Biochemist: The target is UPF0102 protein DCR46_06530 from a Cytophagales bacterium, and the binder is an 87-residue minibinder.
Target sequence: MWFYVLVKIALRESKPSKTKTQIGKKAEEQAARFLSQKGFDVQLFNYRYSRAEIDIIAIEKGILVFVEVKYRTNVLFGYPESFVDTAKAQRIKLAAENYIFEKNWKQDIRFDVVAIVEIQNKVTIEHFVDCF
Starting binder sequence: SEEEILEEFRELSKNAKDPDDRLMFAAILLKNFGKIPELMEELKELVKEVAKNHSNPAFVLNIFRSALSGDGKEELEEALKEIEKKQ

Structural biologist: Every structure here is computed, and so is every verdict that a change raises, lowers or preserves binding; none of it is measured.

Biochemist: The first trial makes three edits to the starting design: leucine 12 to phenylalanine, aspartate 20 to alanine, and serine 66 to alanine. I need a binder at least as good as the current lead. Does this variant clear that bar?

Structural biologist: No, it is predicted to fall far short, so the starting design stays the lead. There, Asp20 on helix 2 hydrogen-bonds to the backbone of the target's Phe83, and Ser66 on helix 4 does the same at the target's Val129 while packing against Phe128. Leu12, on helix 1, only grazes the target's Ile119. The variant has no reliable predicted pose, so its new contacts can't be read. Alanine can't make either side-chain hydrogen bond, which may be part of the reason.

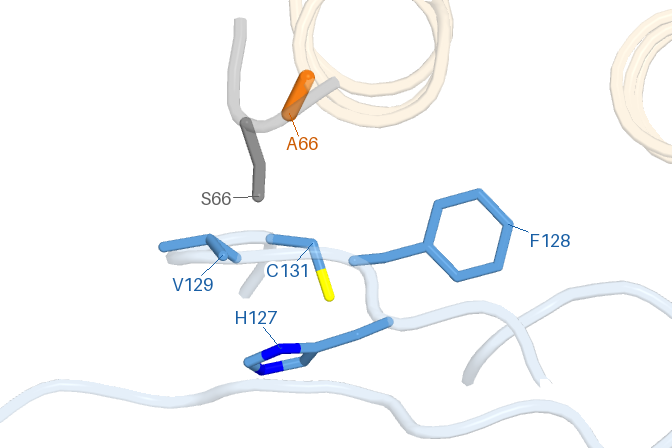
Serine 66 to alanine, with the old side chain in gray, the new one in orange and the target's His127, Phe128, Val129 and Cys131 in blue. Here and below, any dashes link polar atoms that lie close in one sampled model; the text goes by what most predictions agree on, which may be fewer bonds.

Biochemist: The second trial changes glutamate 8 to methionine, aspartate 21 to proline, and alanine 67 to glutamate. What are these edits likely to do to binding?

Structural biologist: Likely diminish it, and by a large margin; the lead is unchanged. In the lead, Asp21 on helix 2 forms a salt bridge with the target's Arg72, Ala67 on helix 4 rests on the target's Phe128, and Glu8 on helix 1 has only a marginal contact with Ile119. The model can't place the variant with confidence. Proline carries no charge to pair with Arg72 and is a poor fit inside a helix, so that edit is a plausible contributor.

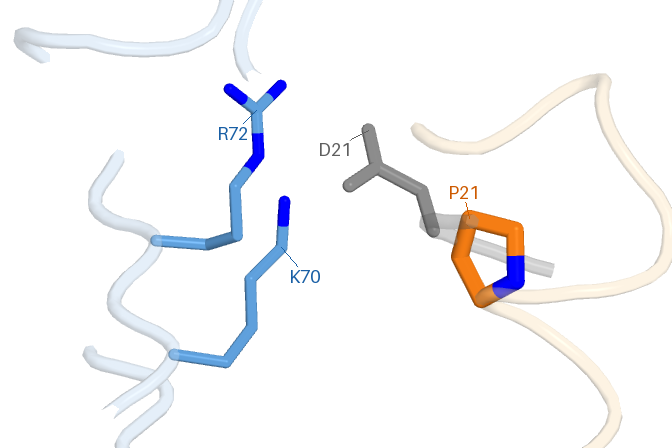
Aspartate 21 to proline, laid onto the earlier design's pose, near the target's Lys70 and Arg72.

Biochemist: The third trial has glutamate 8 to histidine, aspartate 20 to glycine, and aspartate 21 to asparagine. Is binding better after these edits, or not?

Structural biologist: Not; it is predicted to be much worse, and the lead holds. Asp20's hydrogen bond to the Phe83 backbone and Asp21's salt bridge with Arg72 are both at stake, and no dependable pose shows what replaces them. Helix 2 gives up two negative charges beside the target's basic Lys70 and Arg72, a likely cost, though the trial can't separate the three edits.

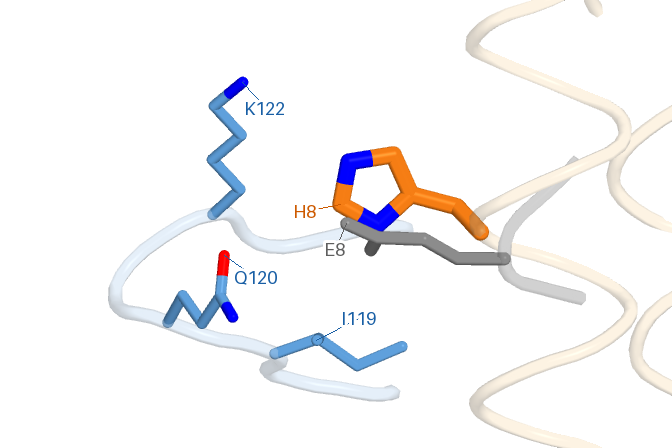
Glutamate 8 to histidine, laid onto the earlier design's pose, near the target's Ile119, Gln120 and Lys122.

Biochemist: The fourth trial pairs phenylalanine 9 to leucine with methionine 24 to glutamine. Does this variant at least match the current lead?

Structural biologist: No, the prediction puts it far below, and the lead stays put. Phe9 on helix 1 packs against the target's Val117 and Thr124. Met24 on helix 2 covers Lys70, Arg72, Ala115 and Val117. The variant's own contacts are unresolved. Leucine is smaller than phenylalanine and glutamine is more polar than methionine, so the greasy center of the interface has probably weakened.

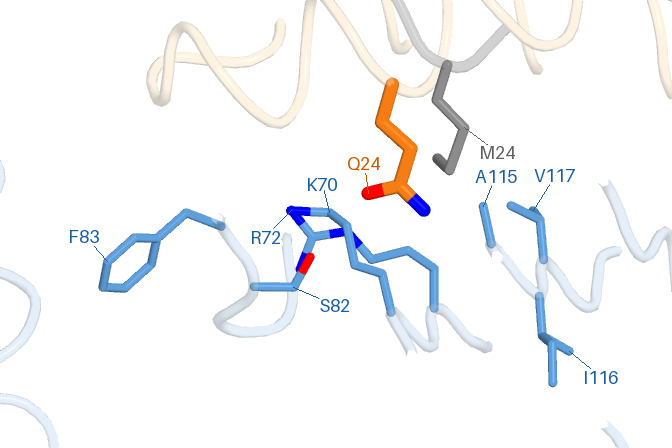
Methionine 24 to glutamine, near the target's Lys70, Arg72, Ser82, Phe83, Ala115, Ile116 and Val117.

Biochemist: The fifth trial changes methionine 24 to isoleucine, phenylalanine 25 to tyrosine, and phenylalanine 59 to tyrosine. What is that likely to do to binding?

Structural biologist: Likely enhance it, so this variant becomes the current lead and all three edits carry forward. Ile24 touches less than Met24 did, keeping the target's Lys70 and Ala115. Tyr25 still packs on Val117 and now reaches Arg72. Tyr59, on helix 4, keeps Val84, Val113, Cys131 and Phe132 but loses Phe83. Elsewhere, Asp20 trades its hydrogen bond to the Phe83 backbone for salt bridges with Lys70 and Arg72, Lys31 gains one with Glu126, and Leu23 no longer packs on Phe83. The added charge pairing may explain the gain, but no single edit can claim it.

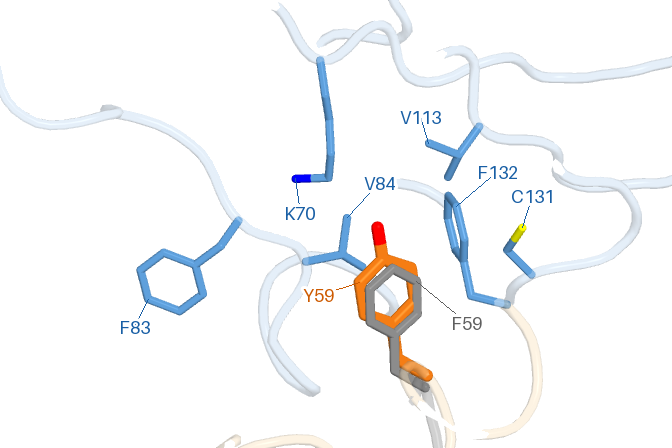
Phenylalanine 59 to tyrosine, near the target's Lys70, Phe83, Val84, Val113, Cys131 and Phe132.

Biochemist: The sixth trial starts from that new lead: aspartate 21 to glutamine, tyrosine 59 to arginine, and alanine 67 to isoleucine. Is binding better, or not?

Structural biologist: Not; a large loss is predicted, and the lead is kept. Tyr59 lies among the target's Val84, Val113, Cys131 and Phe132, a mostly nonpolar setting where arginine's charge looks out of place. Glutamine also removes the charge that Asp21 uses against Arg72. The variant's pose is too uncertain to say which edit matters most.

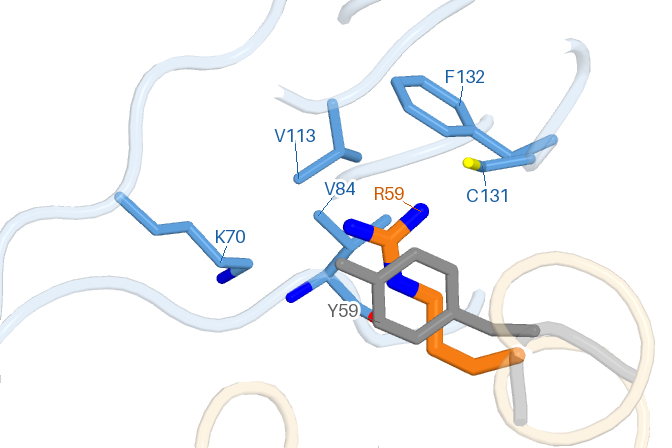
Tyrosine 59 to arginine, laid onto the earlier design's pose, near the target's Lys70, Val84, Val113, Cys131 and Phe132.

Biochemist: The seventh trial has lysine 17 to proline, in a loop, and aspartate 20 to glutamate. Does this variant clear the bar set by the current lead?

Structural biologist: No, it is predicted to fall short, though this time with a confident pose; the lead remains. Residue 17 has no steady contact with the target before or after. Glu20 still packs on Phe83 and pairs with Lys70, but loses Arg72. Phe9 gives up Thr124 and Ile24 gives up Lys70, while Glu8 and Phe9 gain Ile119 and Ile28 gains Val117. The missing Arg72 salt bridge is a reasonable suspect, despite those new contacts.

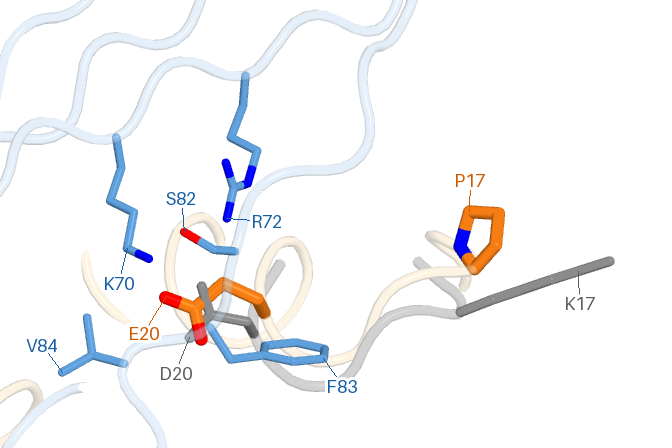
Aspartate 20 to glutamate and lysine 17 to proline, near the target's Lys70, Arg72, Ser82, Phe83 and Val84.

Biochemist: The eighth trial changes alanine 27 to lysine and lysine 31 to arginine, both on helix 2. What are they likely to do to binding?

Structural biologist: Likely diminish it severely, leaving the lead as it was. Ala27 sits against the target's Phe128, and Lys31 pairs with Glu126 and hydrogen-bonds to the backbone of His127. No trustworthy pose emerges. Arginine keeps the positive charge, so the long, charged lysine replacing a small alanine beside Phe128 seems the likelier problem, though that is not isolated.

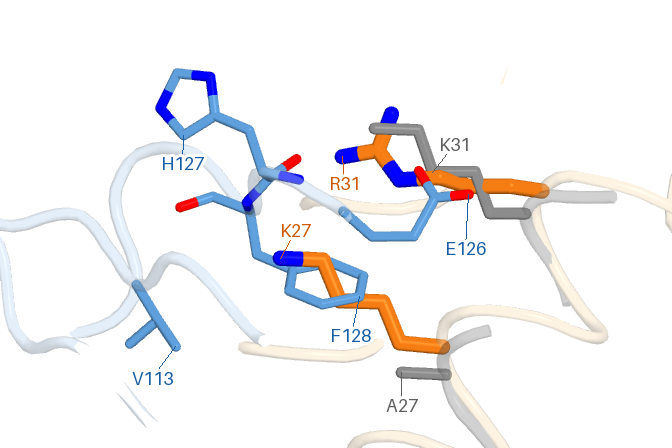
Lysine 31 to arginine and alanine 27 to lysine, laid onto the earlier design's pose, near the target's Val113, Glu126, His127 and Phe128.

Biochemist: The ninth trial has leucine 12 to phenylalanine, aspartate 21 to glutamate, and lysine 31 to methionine. Is binding better after that, or not?

Structural biologist: Not; it is predicted to be far worse, and the lead stands. In the lead, Leu12 packs on the target's Ile119, Asp21 pairs with Arg72, and Lys31 pairs with Glu126. Glutamate preserves its charge, but methionine can't form a salt bridge or hydrogen-bond to the His127 backbone as lysine does. That fits the loss, although the variant's interface is unresolved.

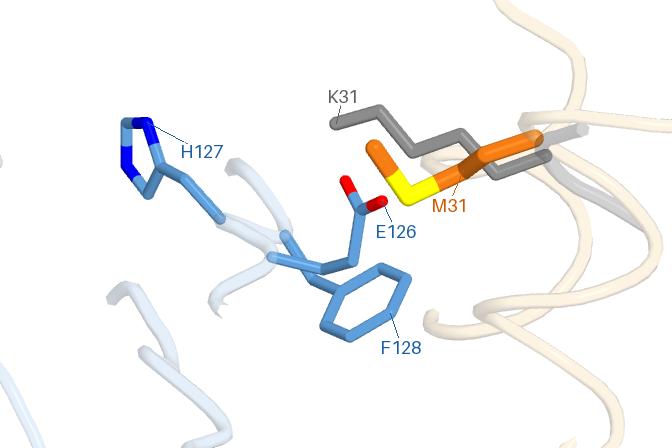
Lysine 31 to methionine, laid onto the earlier design's pose, near the target's Glu126, His127 and Phe128.

Biochemist: The tenth trial changes aspartate 18 to leucine, asparagine 56 to threonine, and serine 66 to histidine. Can this variant equal the current lead?

Structural biologist: No, it is expected to land well below it, so nothing carries forward. Asp18, in a loop, only brushes the target's Pro80. Asn56, in another loop, hydrogen-bonds to the Val84 backbone, and Ser66 makes its hydrogen bond at Val129. Histidine is much bulkier than serine and may not fit there, but without a confident pose that remains a guess.

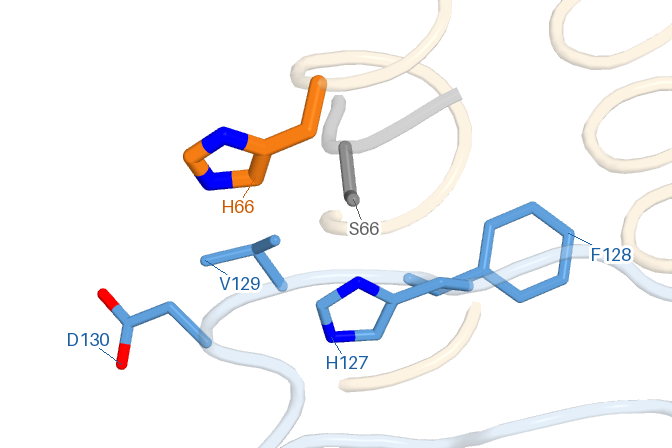
Serine 66 to histidine, laid onto the earlier design's pose, near the target's His127, Phe128, Val129 and Asp130.

Biochemist: The eleventh trial has leucine 12 to histidine, aspartate 21 to glutamate, and lysine 31 to arginine. What is the likely effect on binding?

Structural biologist: Likely a reduction, a plain one, and the lead is retained. The pose is readable here. Glu21 keeps both its packing and its salt bridge with the target's Arg72. Arg31 keeps the Glu126 salt bridge and the His127 backbone hydrogen bond, shifting its packing to Phe128. His12, however, loses steady contact with Ile119. Phe9 also drops Thr124 and Tyr25 drops Arg72, while Glu8 and Phe9 gain Ile119 and Ile28 gains Val117. Swapping a greasy leucine for a more polar histidine may be the main cost.

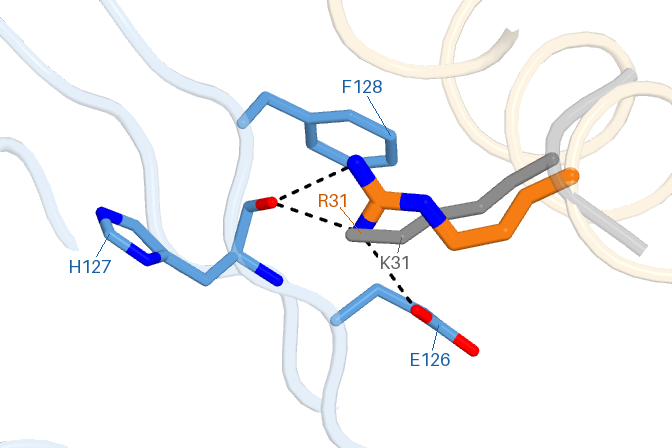
Lysine 31 to arginine, near the target's Glu126, His127 and Phe128.

Biochemist: The twelfth trial combines aspartate 20 to glutamate, asparagine 32 to leucine, and isoleucine 63 to methionine. Is binding better, or not?

Structural biologist: Not; it is predicted to be worse, and the lead doesn't move. Glu20 again keeps Lys70 and loses Arg72. Leu32, on helix 2, can't make the hydrogen bond that Asn32 gives the target's Glu126, and Lys31 loses its salt bridge with that same residue. Met63, on helix 4, still packs on Val113, Phe128 and Cys131. The lost polar contacts probably outweigh anything methionine offers.

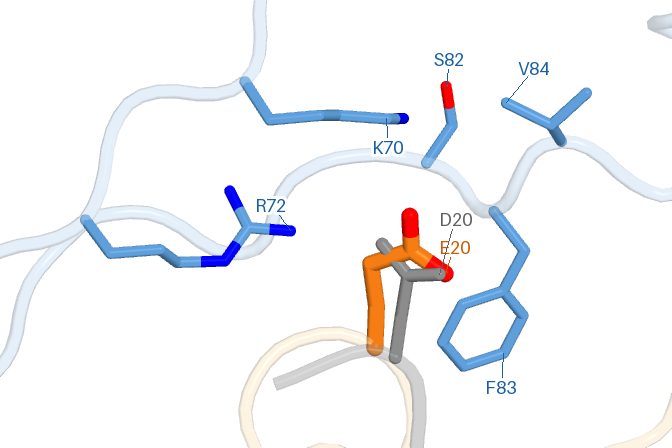
Aspartate 20 to glutamate, near the target's Lys70, Arg72, Ser82, Phe83 and Val84.

Biochemist: The thirteenth trial changes tyrosine 59 to histidine and serine 66 to asparagine, both on helix 4. Does it reach the level of the current lead?

Structural biologist: No, it is predicted to miss by a wide margin, and the lead survives. Tyr59 packs on the target's Val84, Val113, Cys131 and Phe132, and Ser66 bonds to the Val129 backbone. Histidine offers a smaller, more polar ring than tyrosine, and asparagine is larger than serine. Either could hurt, but the model settles on no clear arrangement.

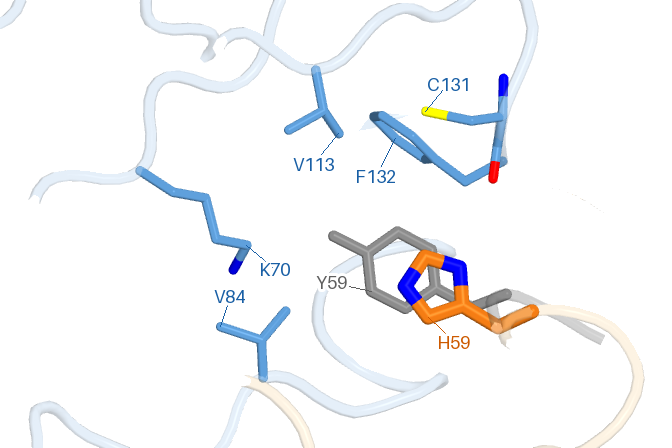
Tyrosine 59 to histidine, near the target's Lys70, Val84, Val113, Cys131 and Phe132.

Biochemist: The fourteenth trial has asparagine 62 to leucine and alanine 67 to methionine. What are those edits likely to do to binding?

Structural biologist: Likely weaken it greatly, so the lead is untouched. Asn62 on helix 4 packs on the target's Cys131 and hydrogen-bonds to its backbone; leucine's side chain can't make that bond. Ala67 meets Phe128, where methionine is considerably larger. The pose is unreliable, so the blame can't be divided.

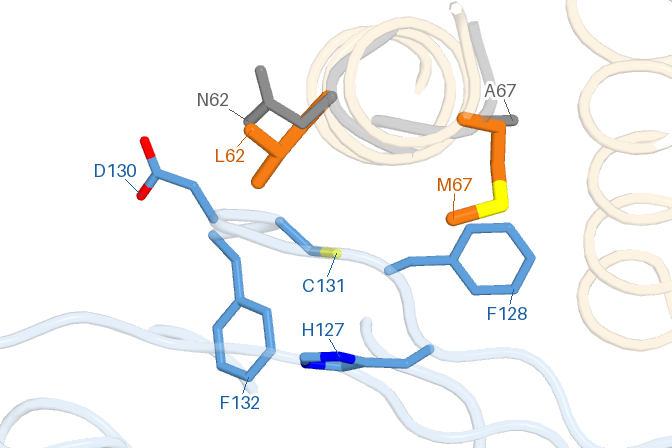
Asparagine 62 to leucine and alanine 67 to methionine, laid onto the earlier design's pose, near the target's His127, Phe128, Asp130, Cys131 and Phe132.

Biochemist: The fifteenth trial changes glutamate 4 to tryptophan, aspartate 21 to tyrosine, and alanine 27 to valine. Is binding better after these, or not?

Structural biologist: Not; the predicted drop is large, and the lead persists. Glu4, on helix 1, has only a fleeting contact with the target's Lys122. Asp21's salt bridge with Arg72 is the clearer asset, and tyrosine lacks the negative charge to keep it. Valine is also bulkier than the alanine beside Phe128. How the variant would actually sit is unclear.

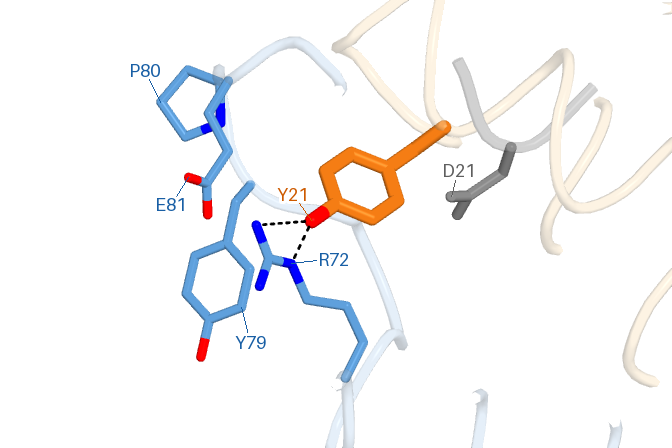
Aspartate 21 to tyrosine, near the target's Arg72, Tyr79, Pro80 and Glu81.

Biochemist: The sixteenth trial has alanine 27 to methionine, asparagine 56 to tyrosine, and asparagine 62 to leucine. Does this variant hold up against the current lead?

Structural biologist: No, it is predicted to do much worse, and the lead is the same as before. Three contacts are in play: Ala27 on Phe128, Asn56 with the Val84 backbone, and Asn62 with the Cys131 backbone. Leucine certainly can't supply the last of these hydrogen bonds through its side chain, a likely part of the loss. The contacts after the change can't be trusted.

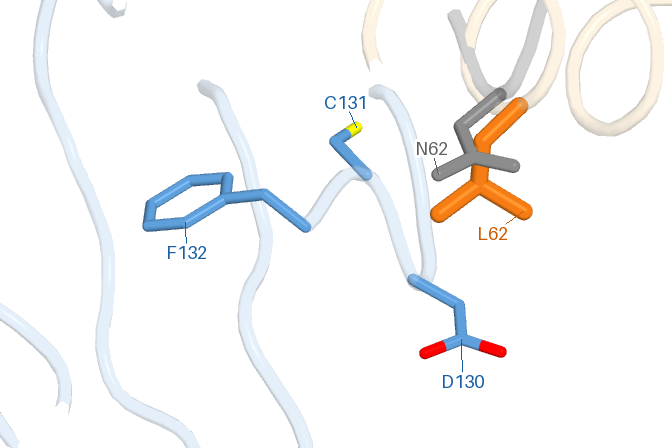
Asparagine 62 to leucine, laid onto the earlier design's pose, near the target's Asp130, Cys131 and Phe132.

Biochemist: The seventeenth trial changes phenylalanine 9 to tyrosine, serine 55 to alanine, and serine 66 to methionine. What will that probably do to binding?

Structural biologist: Probably impair it badly; the lead continues. Phe9 packs on the target's Val117 and Thr124, while Ser55, in a loop, has only slight contact with Phe83. At Ser66, methionine is both larger and unable to hydrogen-bond to the Val129 backbone through its side chain, so it is a fair suspect. With no firm pose, the other two edits can't be cleared.

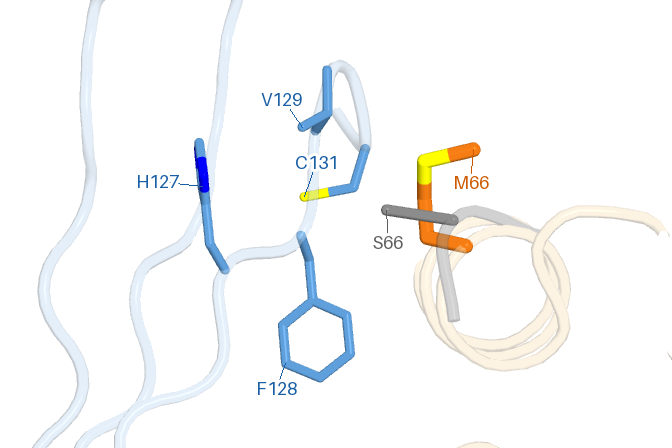
Serine 66 to methionine, near the target's His127, Phe128, Val129 and Cys131.

Biochemist: The eighteenth trial pairs asparagine 56 to isoleucine with asparagine 62 to leucine. Is binding better, or not?

Structural biologist: Not; it is predicted to be far worse, and the lead is still the fifth-trial variant. Asn56 and Asn62 each hydrogen-bond to the target's backbone, at Val84 and Cys131. Neither replacement side chain can do so, which plausibly accounts for much of the loss, even though the variant's pose is not dependable.

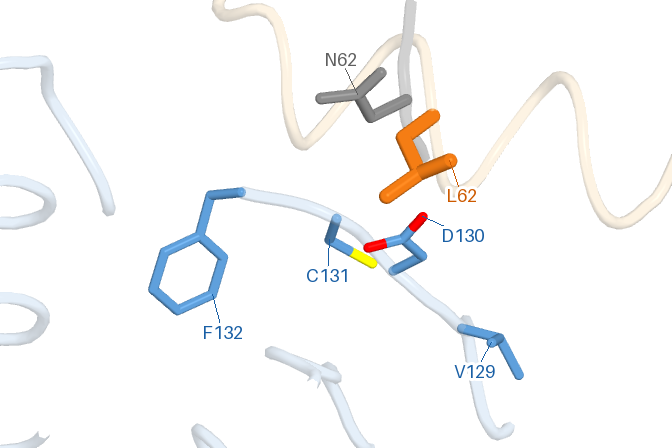
Asparagine 62 to leucine, laid onto the earlier design's pose, near the target's Val129, Asp130, Cys131 and Phe132.

Biochemist: The nineteenth trial has isoleucine 5 to glutamine and isoleucine 63 to methionine. Does this variant clear the bar?

Structural biologist: Yes, and it is predicted to surpass it, so both edits join the lead. Gln5, on helix 1, now only skims the target's Lys122 and Thr124, where Ile5 packed on Lys122. Met63 keeps Val113, Phe128 and Cys131. Glu8 gains packing on Ile119, but Lys31 loses its salt bridge with Glu126. These contacts don't clearly explain the improvement, and the two edits can't be credited separately.

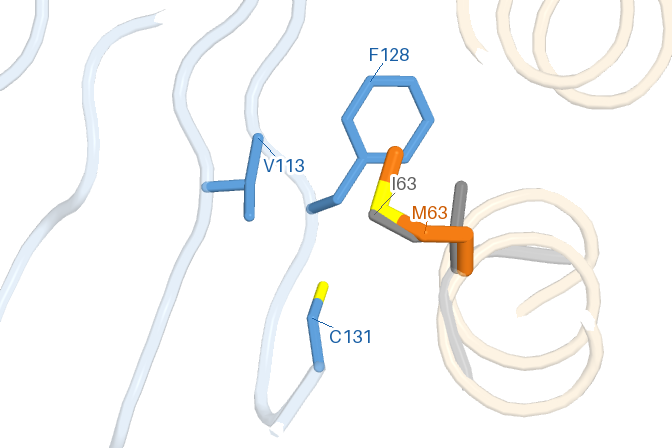
Isoleucine 63 to methionine, near the target's Val113, Phe128 and Cys131.

Biochemist: Which design is best overall?

Structural biologist: This last one, predicted to bind far better than the start. It carries isoleucine 5 to glutamine, methionine 24 to isoleucine, phenylalanine 25 to tyrosine, phenylalanine 59 to tyrosine, and isoleucine 63 to methionine.
Final binder sequence: SEEEQLEEFRELSKNAKDPDDRLIYAAILLKNFGKIPELMEELKELVKEVAKNHSNPAYVLNMFRSALSGDGKEELEEALKEIEKKQ

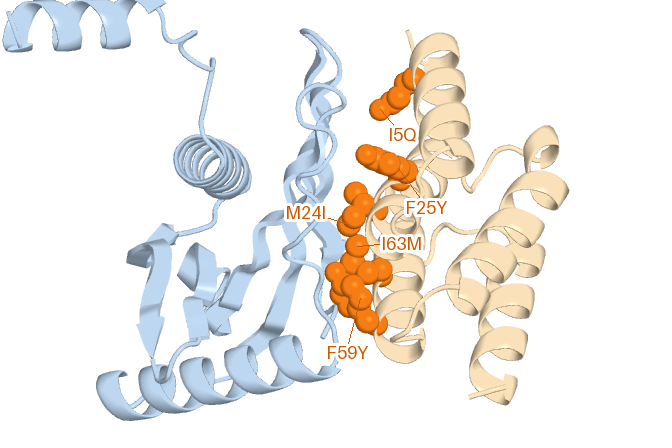
The whole final complex, with the target in pale blue, the binder in pale orange, and the side chains that differ from the start as orange spheres.

Biochemist: So what does this target want from a binder?

Structural biologist: The predictions favor negative charge on helix 2 facing the target's Lys70 and Arg72. Aspartate suits position 20: glutamate there loses Arg72 in both its trials. At position 21, glutamate can keep the salt bridge, while every uncharged replacement comes with a large predicted loss.

They also favor nonpolar or aromatic packing in the middle: phenylalanine at 9, leucine at 12, isoleucine at 24, and tyrosine at 25 and 59. Position 63 accepts methionine without losing contacts. Beside Phe128, positions 27 and 67 are best kept as small alanines, since every larger residue tried there sits in a failing combination.

Along the target's edge, keep the polar partners: Asn32 for Glu126, Lys31 for the His127 backbone, Asn56 for Val84, Ser66 for Val129, and Asn62 for Cys131. Position 66 appears to need a side chain both small and polar. What to avoid is bulk at the alanines, charge at 59, and greasy replacements for the asparagines. Because every trial combined edits, these are patterns to test one change at a time, not proven rules.